The target is an integron gene cassette protein from bacteria. The site in question combines a helical surface, a neighbouring loop and a strand near the C-terminus.

Target sequence: MILITRSFSKELTSFDSNTRFELITLISKHDRWLSKNFILLKEDGSLLIYKGYLNGKRVRVVVAKTRKGTYVPLEIFKKESRGGYNIRDDYYSPWPIERMEREIAGDLYETWEVES

The binder is a nanobody, numbered sequentially along its chain rather than by an antibody scheme.

Starting design: QVQLVESGGGLAKPGGSLRLSCVATGTSLSNPTWGWYRQAPGKDRELVAEIRIDGGTNYADSVKGRFTISRDDAKNAVYLQMSDLKSEDTAVYYCNILEIISRGRTVIIRPYWGQGTRVTVSS

A model of the two together, with the target as the first chain:
């Protein structure tokens, strides 16, 4: 199950529909897919925080996973560079997690499913 | 059930042109986004171009100014006009439709893919 918060949905509007599909597909194939395509950054309480790549590694995404297997994307951004590598590899800011927690508690989210 | 059939691939010389076609058959779709993707041997599949129902387009940087996507809703078709072809354009090209359906608080995403058509650009 994938929850899309209001804030993440707003960030996602600057990305094409196939980037949205790729994100949902990667998360929907979870377990083996996450371990292959995402890098664990840290554990934060009951959350596992991952960094992933989309669109041929031109897009970065940060995803939280709960113990119950719910996925909540936190941030998405294009690779910004003066030499190819982006400045945002140090994902230890508490703000995206705090924002996610407030929005979920306030029912400010929708559920996404991939159907074939 | 929607089926996508690509055509128009083949061999081209550098600087040449090809026109790819993709026709959808089956059930009518709501709010489809058409796309062309390509995959070269040993590489990940990448977006080439997409066109939304409102006519808005998006192109990969590597093809801007050389490739044009267009749609013909009467024929349920999408086209990719490829001009000024380069050897790096060699790949299998796939047609895609992405259908997005809202049901209350749930968003359903339905992808459809063609079988692919090969494009080879060589001197």
């Amino acid at each position: 199950m994938i929850l899309i918060t209001r804030s993440f949905s707003k960030e996602l509007t600057s990305f094409d529909s196939n980037t949205r599909f790729e994100l949902i597909t990667l998360i929907s194939k979870h377990d083996r897919w996450l371990s292959k395509n995402f890098i664990l950054l840290k554990e934060d309480g009951s959350l596992l925080i991952y960094k992933g790549y989309l669109n041929g590694k031109r897009v970065r995404v940060v995803v939280a996973k709960t113990r119950k297997g719910t996925y909540v994307p936190l941030e998405i951004f294009k690779k910004e560079s003066r030499g190819g590598y982006n400045i945002r590899d140090d994902y230890y800011s508490p703000w995206p997690i705090e924002r996610m927690e407030r929005e979920i508690a306030g029912d400010l989210y929708e559920t996404w499913e991939v159907e074939s | 059930q929607v089926q996508l059939v690509e055509s128009g691939g083949g061999l081209a010389k550098p600087g040449g042109s090809l026109r790819l076609s993709c026709v959808a058959t089956g059930t009518s779709l709501s709010n489809p986004t058409w796309g062309w993707y390509r995959q070269a041997p040993g590489k990940d599949r990448e977006l080439v171009a997409e066109i939304r129902i409102d006519g808005g387009t998006n192109y990969a940087d590597s093809v801007k100014g050389r490739f044009t996507i267009s749609r013909d809703d009467a024929k349920n078709a999408v086209y990719l006009q490829m001009s000024d072809l380069k050897s790096e354009d060699t790949a299998v090209y796939y047609c895609n439709i992405l259908e997005i359906i809202s049901r209350g608080r749930t968003v359903i995403i339905r992808p459809y893919w063609g079988q692919g058509t090969r494009v080879t650009v060589s001197s």

All structures and outcomes here are computed, not measured: each effect on binding reflects how a predicted interface was judged. The starting design, our first running best, cannot be placed on the target with confidence.

## Design 1: positions 107 and 108

If we replace V with L at position 107 and I with T at position 108, both in CDR3, the binder is predicted to bind worse. Neither version docks convincingly, so there are no contacts to explain the difference. The starting design stays.

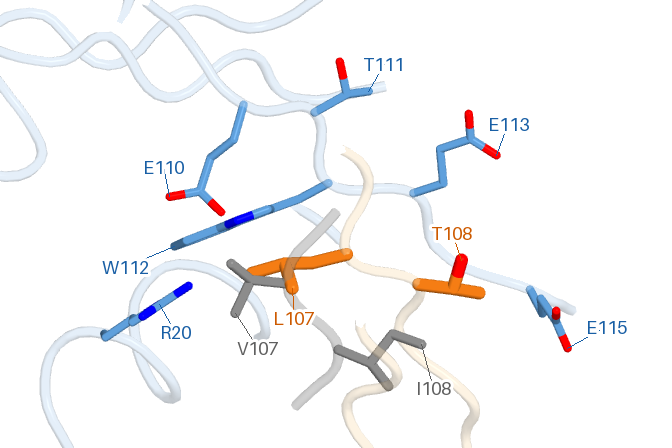
V to L at position 107 and I to T at position 108 near target E110 to E113, with old side chains gray, new ones orange and target residues blue. In every panel, a dashed line is a polar contact in that particular model; the text counts only contacts that most of the models share.

## Design 2: positions 98 and 109

The change is L to I at position 98 and I to M at position 109, both in CDR3, and the predicted hold is tighter. A credible pose appears. Binder I98 rests against target S17 and F21, while M109 lies on target R20, F21 and W112 and makes backbone hydrogen bonds with E113 and E115. The binder thus touches helix and strand at one position. We cannot yet divide the credit, and both replacements go forward.

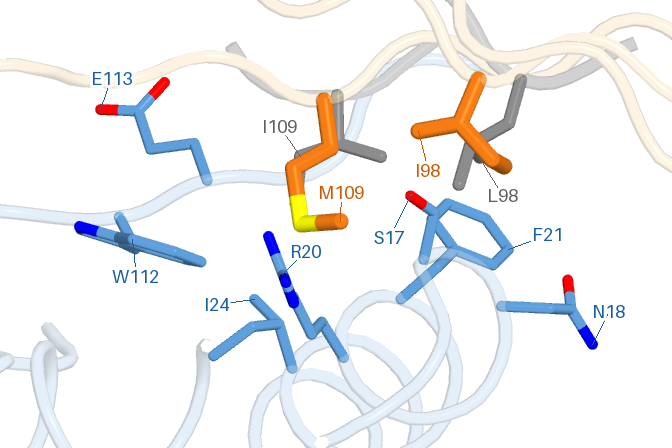
L to I at position 98 and I to M at position 109, with target S17, R20, F21 and W112.

## Design 3: position 58

Under N to K at position 58, in CDR2, the modelled interface becomes stronger. The asparagine only grazes target D16. The longer lysine lies along F15 and D16 and hydrogen-bonds to the target backbone at T13. Reach probably helps, and a positive charge should suit the acidic neighbour, although no salt bridge is seen. This becomes the running best.

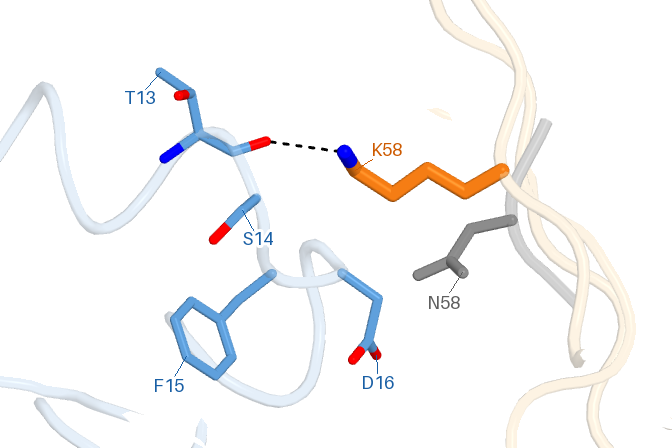
N to K at position 58, with target T13, F15 and D16.

## Design 4: position 33

The variant with T to L at position 33, in CDR1, is expected to bind far less tightly than the running best. The threonine only brushes target S17, yet with leucine there is no reliable pose. A branched hydrocarbon may sit badly beside the serine, but so light a contact hardly explains the loss. T33 stays.

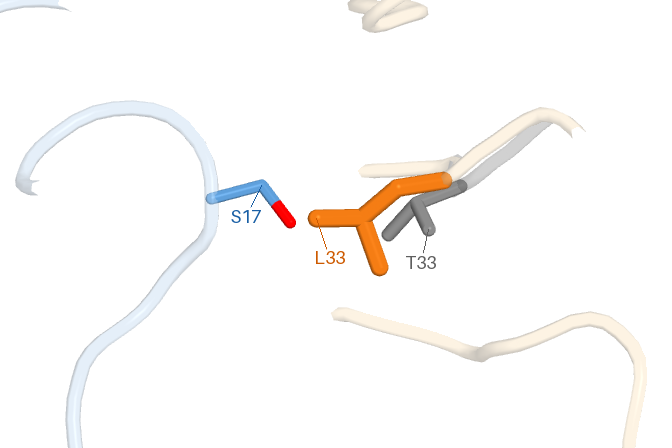
T to L at position 33, overlaid on the earlier pose beside target S17.

## Design 5: positions 98 and 109

Introduced together, I to L at position 98 and M to I at position 109 are a large predicted setback. In the running best, I98 touches target S17, N18 and F21, and M109 nestles among R20, F21, I24, W112 and V114. Restoring the original residues leaves no dependable pose, so K58 is evidently not enough to anchor the binder. We keep I98 and M109.

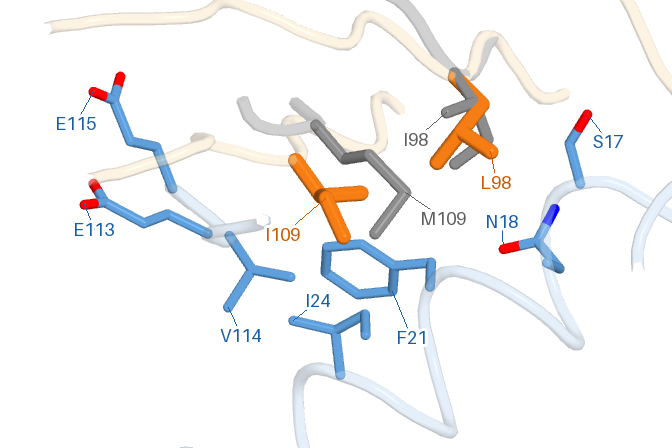
I to L at position 98 and M to I at position 109, overlaid on the earlier pose with target S17, F21, I24 and V114.

## Design 6: positions 98 and 110

Here I to L at position 98 with R to Y at position 110 sharply lowers predicted binding. Binder R110 forms a salt bridge with target E115, which a neutral tyrosine cannot make, and the variant finds no settled position. The lost charge is a plausible cause, but position 98 changes too. Neither replacement is kept.

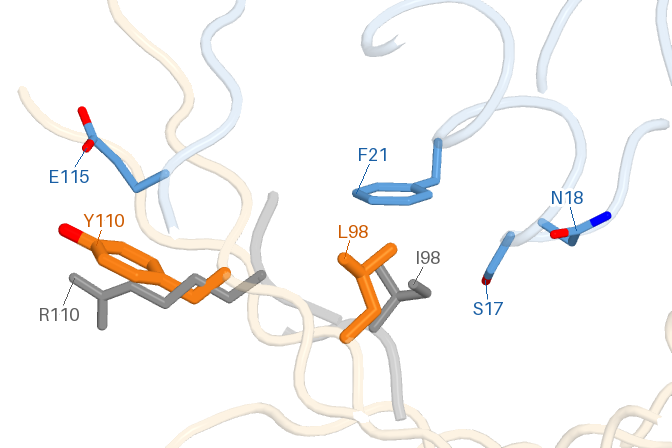
I to L at position 98 and R to Y at position 110, with target S17, N18, F21 and E115.

## Design 7: position 109

If we make M to I at position 109 alone, the binder is expected to bind far worse. The pose becomes uncertain even with I98 present, which isolates the methionine's importance. Its flexible, unbranched chain seems to fit among target F21, I24 and W112, whereas isoleucine is shorter and branches right beside the backbone. Hydrophobicity alone is not sufficient, and M109 stays.

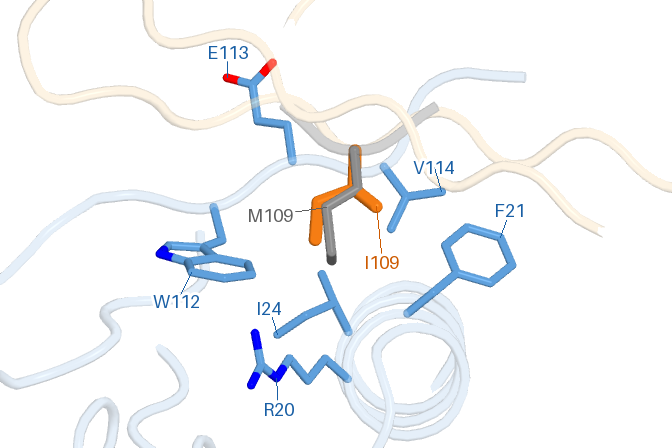
M to I at position 109, with target R20, F21, I24, W112 and V114.

## Design 8: position 105

With R to N at position 105, in CDR3, the computed hold is looser. The arginine lies against target D107 and Y109, making a salt bridge to the first and a hydrogen bond to the second. Asparagine keeps the backbone pairing with target T111 and bonds to the backbone of Y109, but loses the packing and the salt bridge. It appears to lack the reach and charge, so R105 stays.

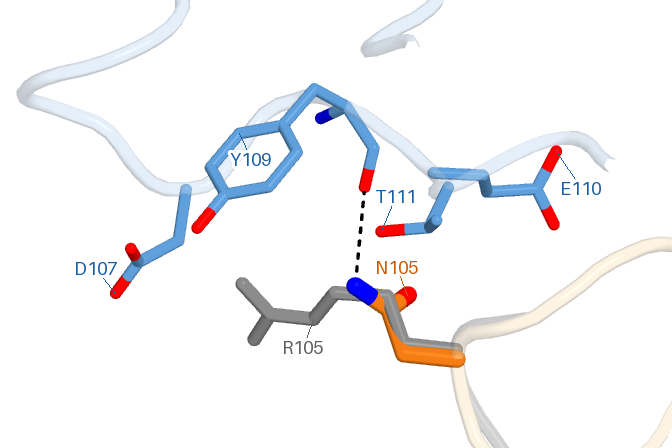
R to N at position 105, with target D107, Y109 and T111.

## Design 9: positions 105 and 110

Under R to Q at position 105 and R to P at position 110, the predicted interface becomes much weaker. No trustworthy pose remains. The pair removes the charges facing target D107 and E115, and proline, lacking an amide hydrogen, may also disturb the strand pairing next door. The effects cannot be separated, and both arginines stay.

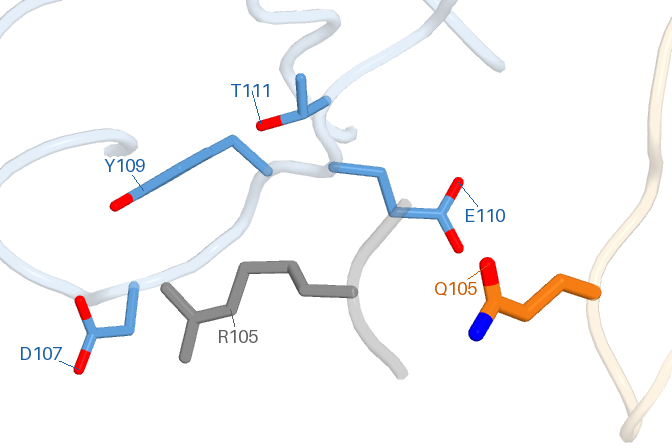
R to Q at position 105, overlaid on the earlier pose with target D107, Y109 and T111.

## Design 10: position 107

The variant with V to S at position 107 should, by prediction, bind far less tightly. Valine sits against target E110 and W112 while its backbone pairs with T111 and E113. Serine keeps that pairing and touches W112, but loses E110. New contacts from binder I100 to target W112 and binder T106 to target T111 do not compensate. Valine's nonpolar bulk and preference for strands probably both matter, and it stays.

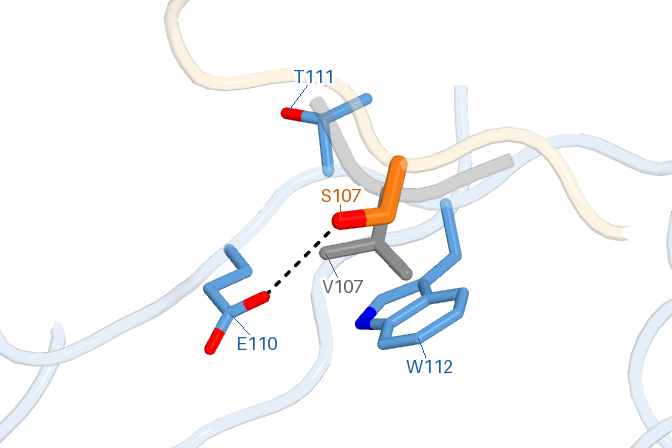
V to S at position 107, with target E110, T111 and W112.

## Design 11: positions 98 and 105

Taken together, I to Y at position 98 and R to T at position 105 are a major setback for modelled binding. The binder can no longer be placed reliably. Tyrosine may crowd target S17, N18 and F21, and threonine cannot replace the salt bridge to target D107. Either could be responsible, and neither goes forward.

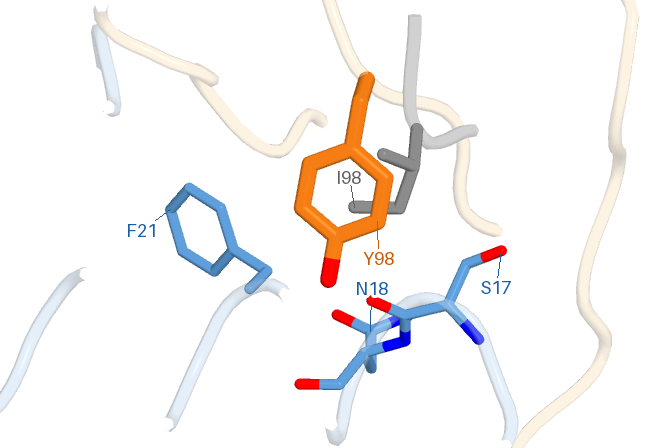
I to Y at position 98, overlaid on the earlier pose with target S17, N18 and F21.

## Design 12: position 106

Here T to E at position 106 greatly lowers predicted binding. The threonine rests on target E113, and with glutamate no convincing complex forms. Repulsion is the natural inference, since this puts an acid against a strand already carrying E110, E113 and E115. T106 stays.

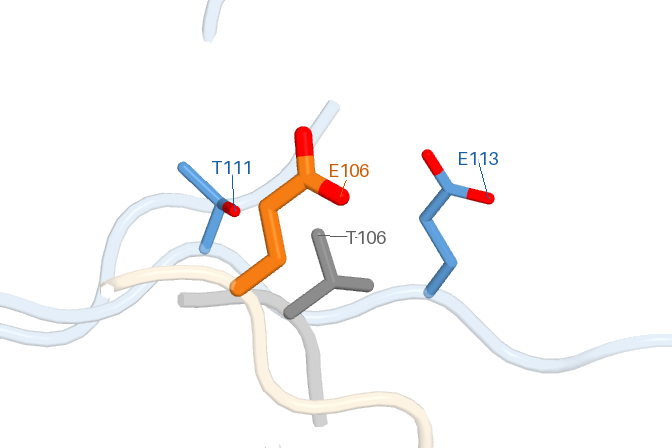
T to E at position 106, with target T111 and E113.

## Design 13: position 105

If we make R to F at position 105, the binder is predicted to bind far worse, and its placement becomes unreliable. A ring might in principle stack on target Y109, but phenylalanine offers neither a charge for D107 nor a side-chain hydrogen bond. Since polar asparagine at least preserves the pose, this position seems to prefer polarity to bulk. R105 stays.

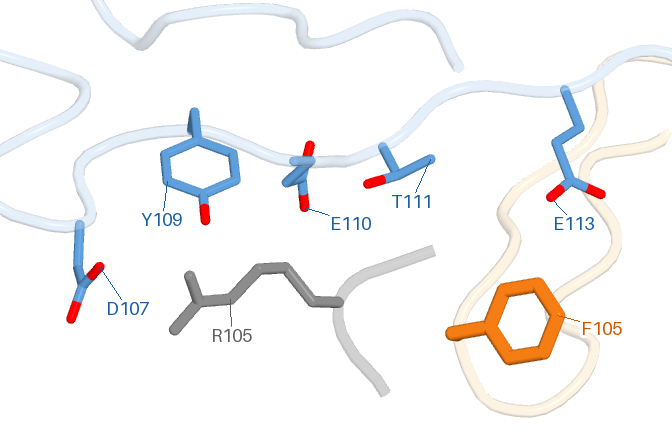
R to F at position 105, overlaid on the earlier pose with target D107, Y109 and T111.

## Design 14: positions 58 and 111

The change is K to N at position 58 with P to I at position 111, and the predicted hold is much looser. N58 gives up target T13 and F15 and only skims D16. Binder I111, in CDR3, touches target F21 as proline does, but I98 loses target N18 and M109 loses R20. Design 3 suggests that removing the lysine explains some of this, leaving the isoleucine's share unknown. Neither is kept.

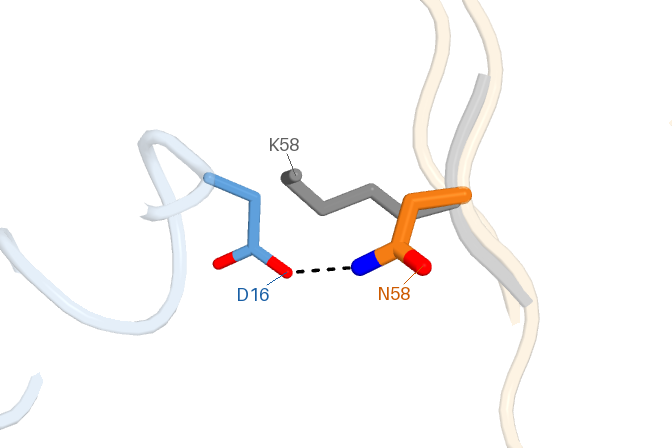
K to N at position 58 beside target D16, with the old binder overlaid on the new pose.

## Design 15: position 33

Under T to Q at position 33, the computed interface becomes neither appreciably stronger nor weaker. Glutamine makes fuller contact with target S17, without evident benefit. Its tolerance suggests that leucine's problem is shape or lack of polarity rather than size alone. The running best keeps T33.

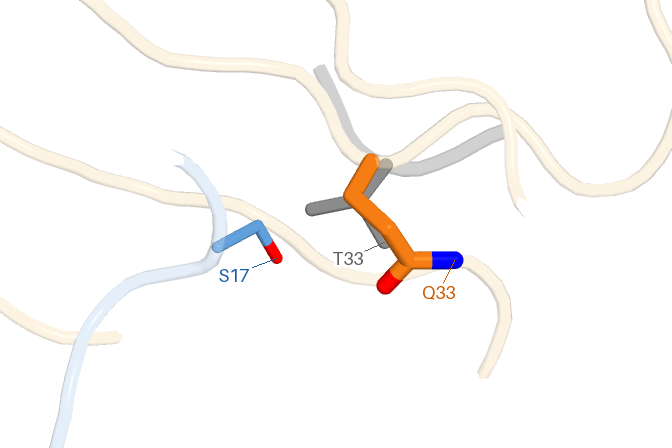
T to Q at position 33, with target S17.

## Design 16: positions 98 and 111

The variant with I to L at position 98 and P to L at position 111 is predicted to bind far more tightly than the running best. L98 touches only target S17, and L111 takes over proline's contact with F21. Elsewhere, binder Y37 gains a hydrogen bond to the backbone of target N18, and an unfavourable approach between binder E50 and target D16 disappears.

Replacing the rigid proline may let the binder settle better against the helix, but neither replacement is tested alone here. The result does show that L98, present in the setbacks of designs 5 and 6, can be accommodated. Both leucines go forward.

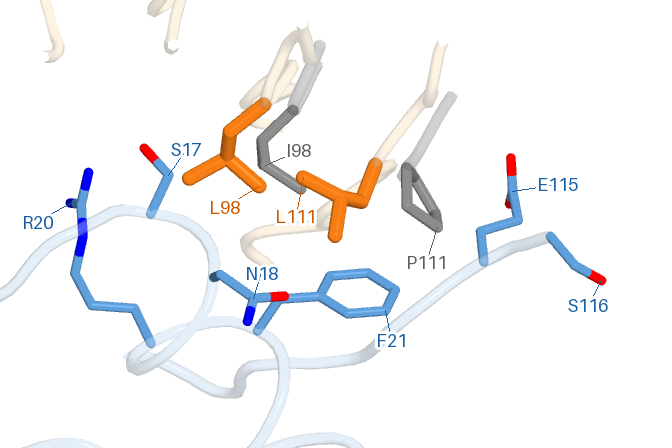
I to L at position 98 and P to L at position 111, with target S17, N18, R20 and F21.

## Design 17: positions 50 and 98

Introduced into this binder, E to K at position 50 and L to V at position 98 are a severe predicted setback. No secure pose survives. Lysine might look attractive near target D16, but binder E50, in CDR2, hydrogen-bonds to both the backbone and side chain of target S17. Lysine is unlikely to reproduce that, and valine may fall short of the same serine. The cause is unresolved, and E50 and L98 stay.

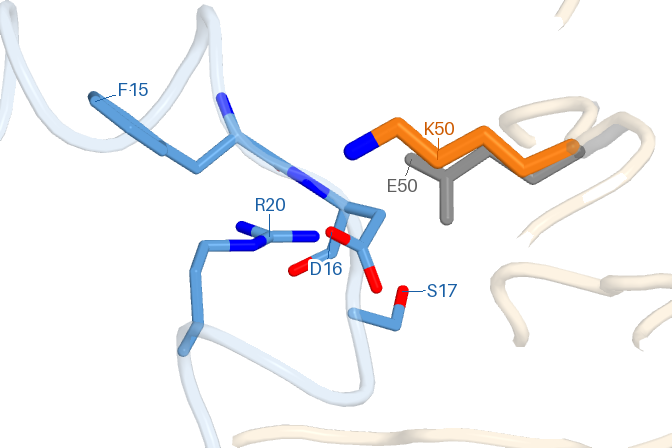
E to K at position 50, overlaid on the earlier pose with target D16, S17 and R20.

## Design 18: position 106

Here T to N at position 106 keeps predicted binding about steady. Asparagine trades packing on target E113 for a hydrogen bond to it, and binder I108 picks up contact with that glutamate. Tolerance of a neutral polar residue supports the charge explanation for design 12. T106 is retained.

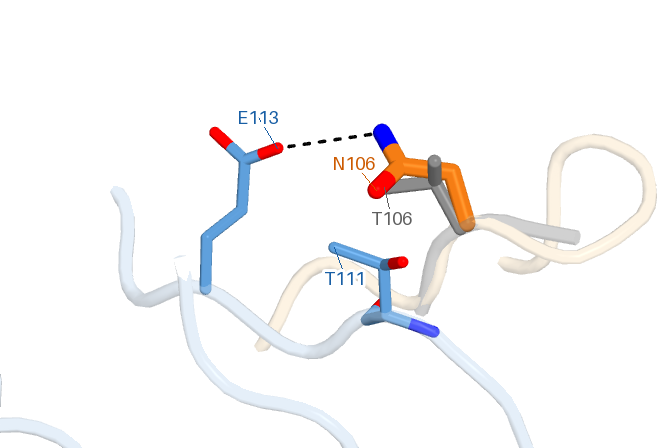
T to N at position 106, with target T111 and E113.

## Design 19: positions 107 and 109

If we make V to A at position 107 and M to L at position 109, the binder is expected to bind worse. The backbone pairing survives at both positions. Alanine loses target E110, as serine does, while leucine keeps F21, I24 and W112 but exchanges R20 for V114. Thinner packing is a likely cause, though we cannot apportion it. Neither replacement is kept.

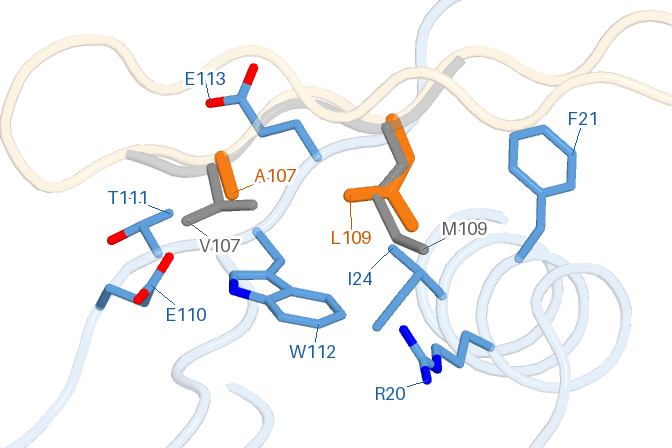
V to A at position 107 and M to L at position 109, with target R20, F21, I24, E110 and W112.

## What the target wants

The best overall is design 16, predicted to bind far better than the start and with a confidently modelled interface. Its net replacements are N to K at position 58, I to M at position 109 and P to L at position 111.

Final design: QVQLVESGGGLAKPGGSLRLSCVATGTSLSNPTWGWYRQAPGKDRELVAEIRIDGGTKYADSVKGRFTISRDDAKNAVYLQMSDLKSEDTAVYYCNILEIISRGRTVIMRLYWGQGTRVTVSS

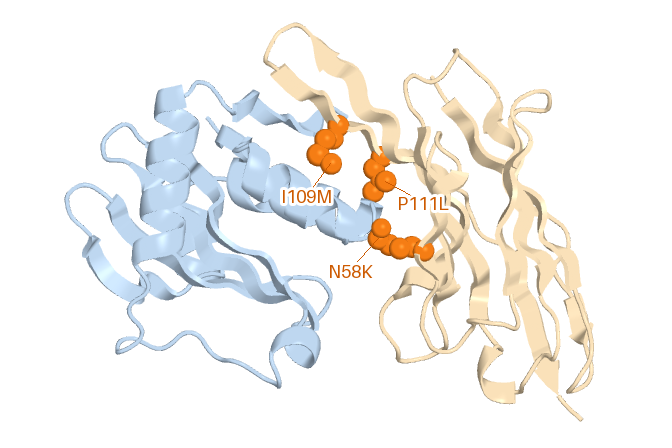
The final complex, with the target pale blue, the binder pale orange and side chains that differ from the start as orange spheres.

The predictions favor a CDR3 that pairs its backbone with target T111, E113 and E115 through binder positions 105, 107 and 109. They favor valine at 107 against target E110 and W112, and flexible methionine at 109 among R20, F21, I24 and W112. Leucines at 98 and 111, supported as a pair, cover target S17 and F21.

Around this core, the preference is for polar and basic residues. Binder R110 pairs with target E115, though it is never varied alone. Arginine is the best residue tried at 105, although its salt bridge to target D107 is absent from the final model. Binder K58, Y37, L47 and E50 gather around target D16, with E50 bonding to S17 and Y37 to D16 and N18, while binder W113 rests on N18.

The predictions favor neutral polar residues at binder positions 33 and 106. They argue against leucine at 33, phenylalanine or asparagine at 105, an acid at 106, a side chain smaller than valine at 107, and isoleucine at 109.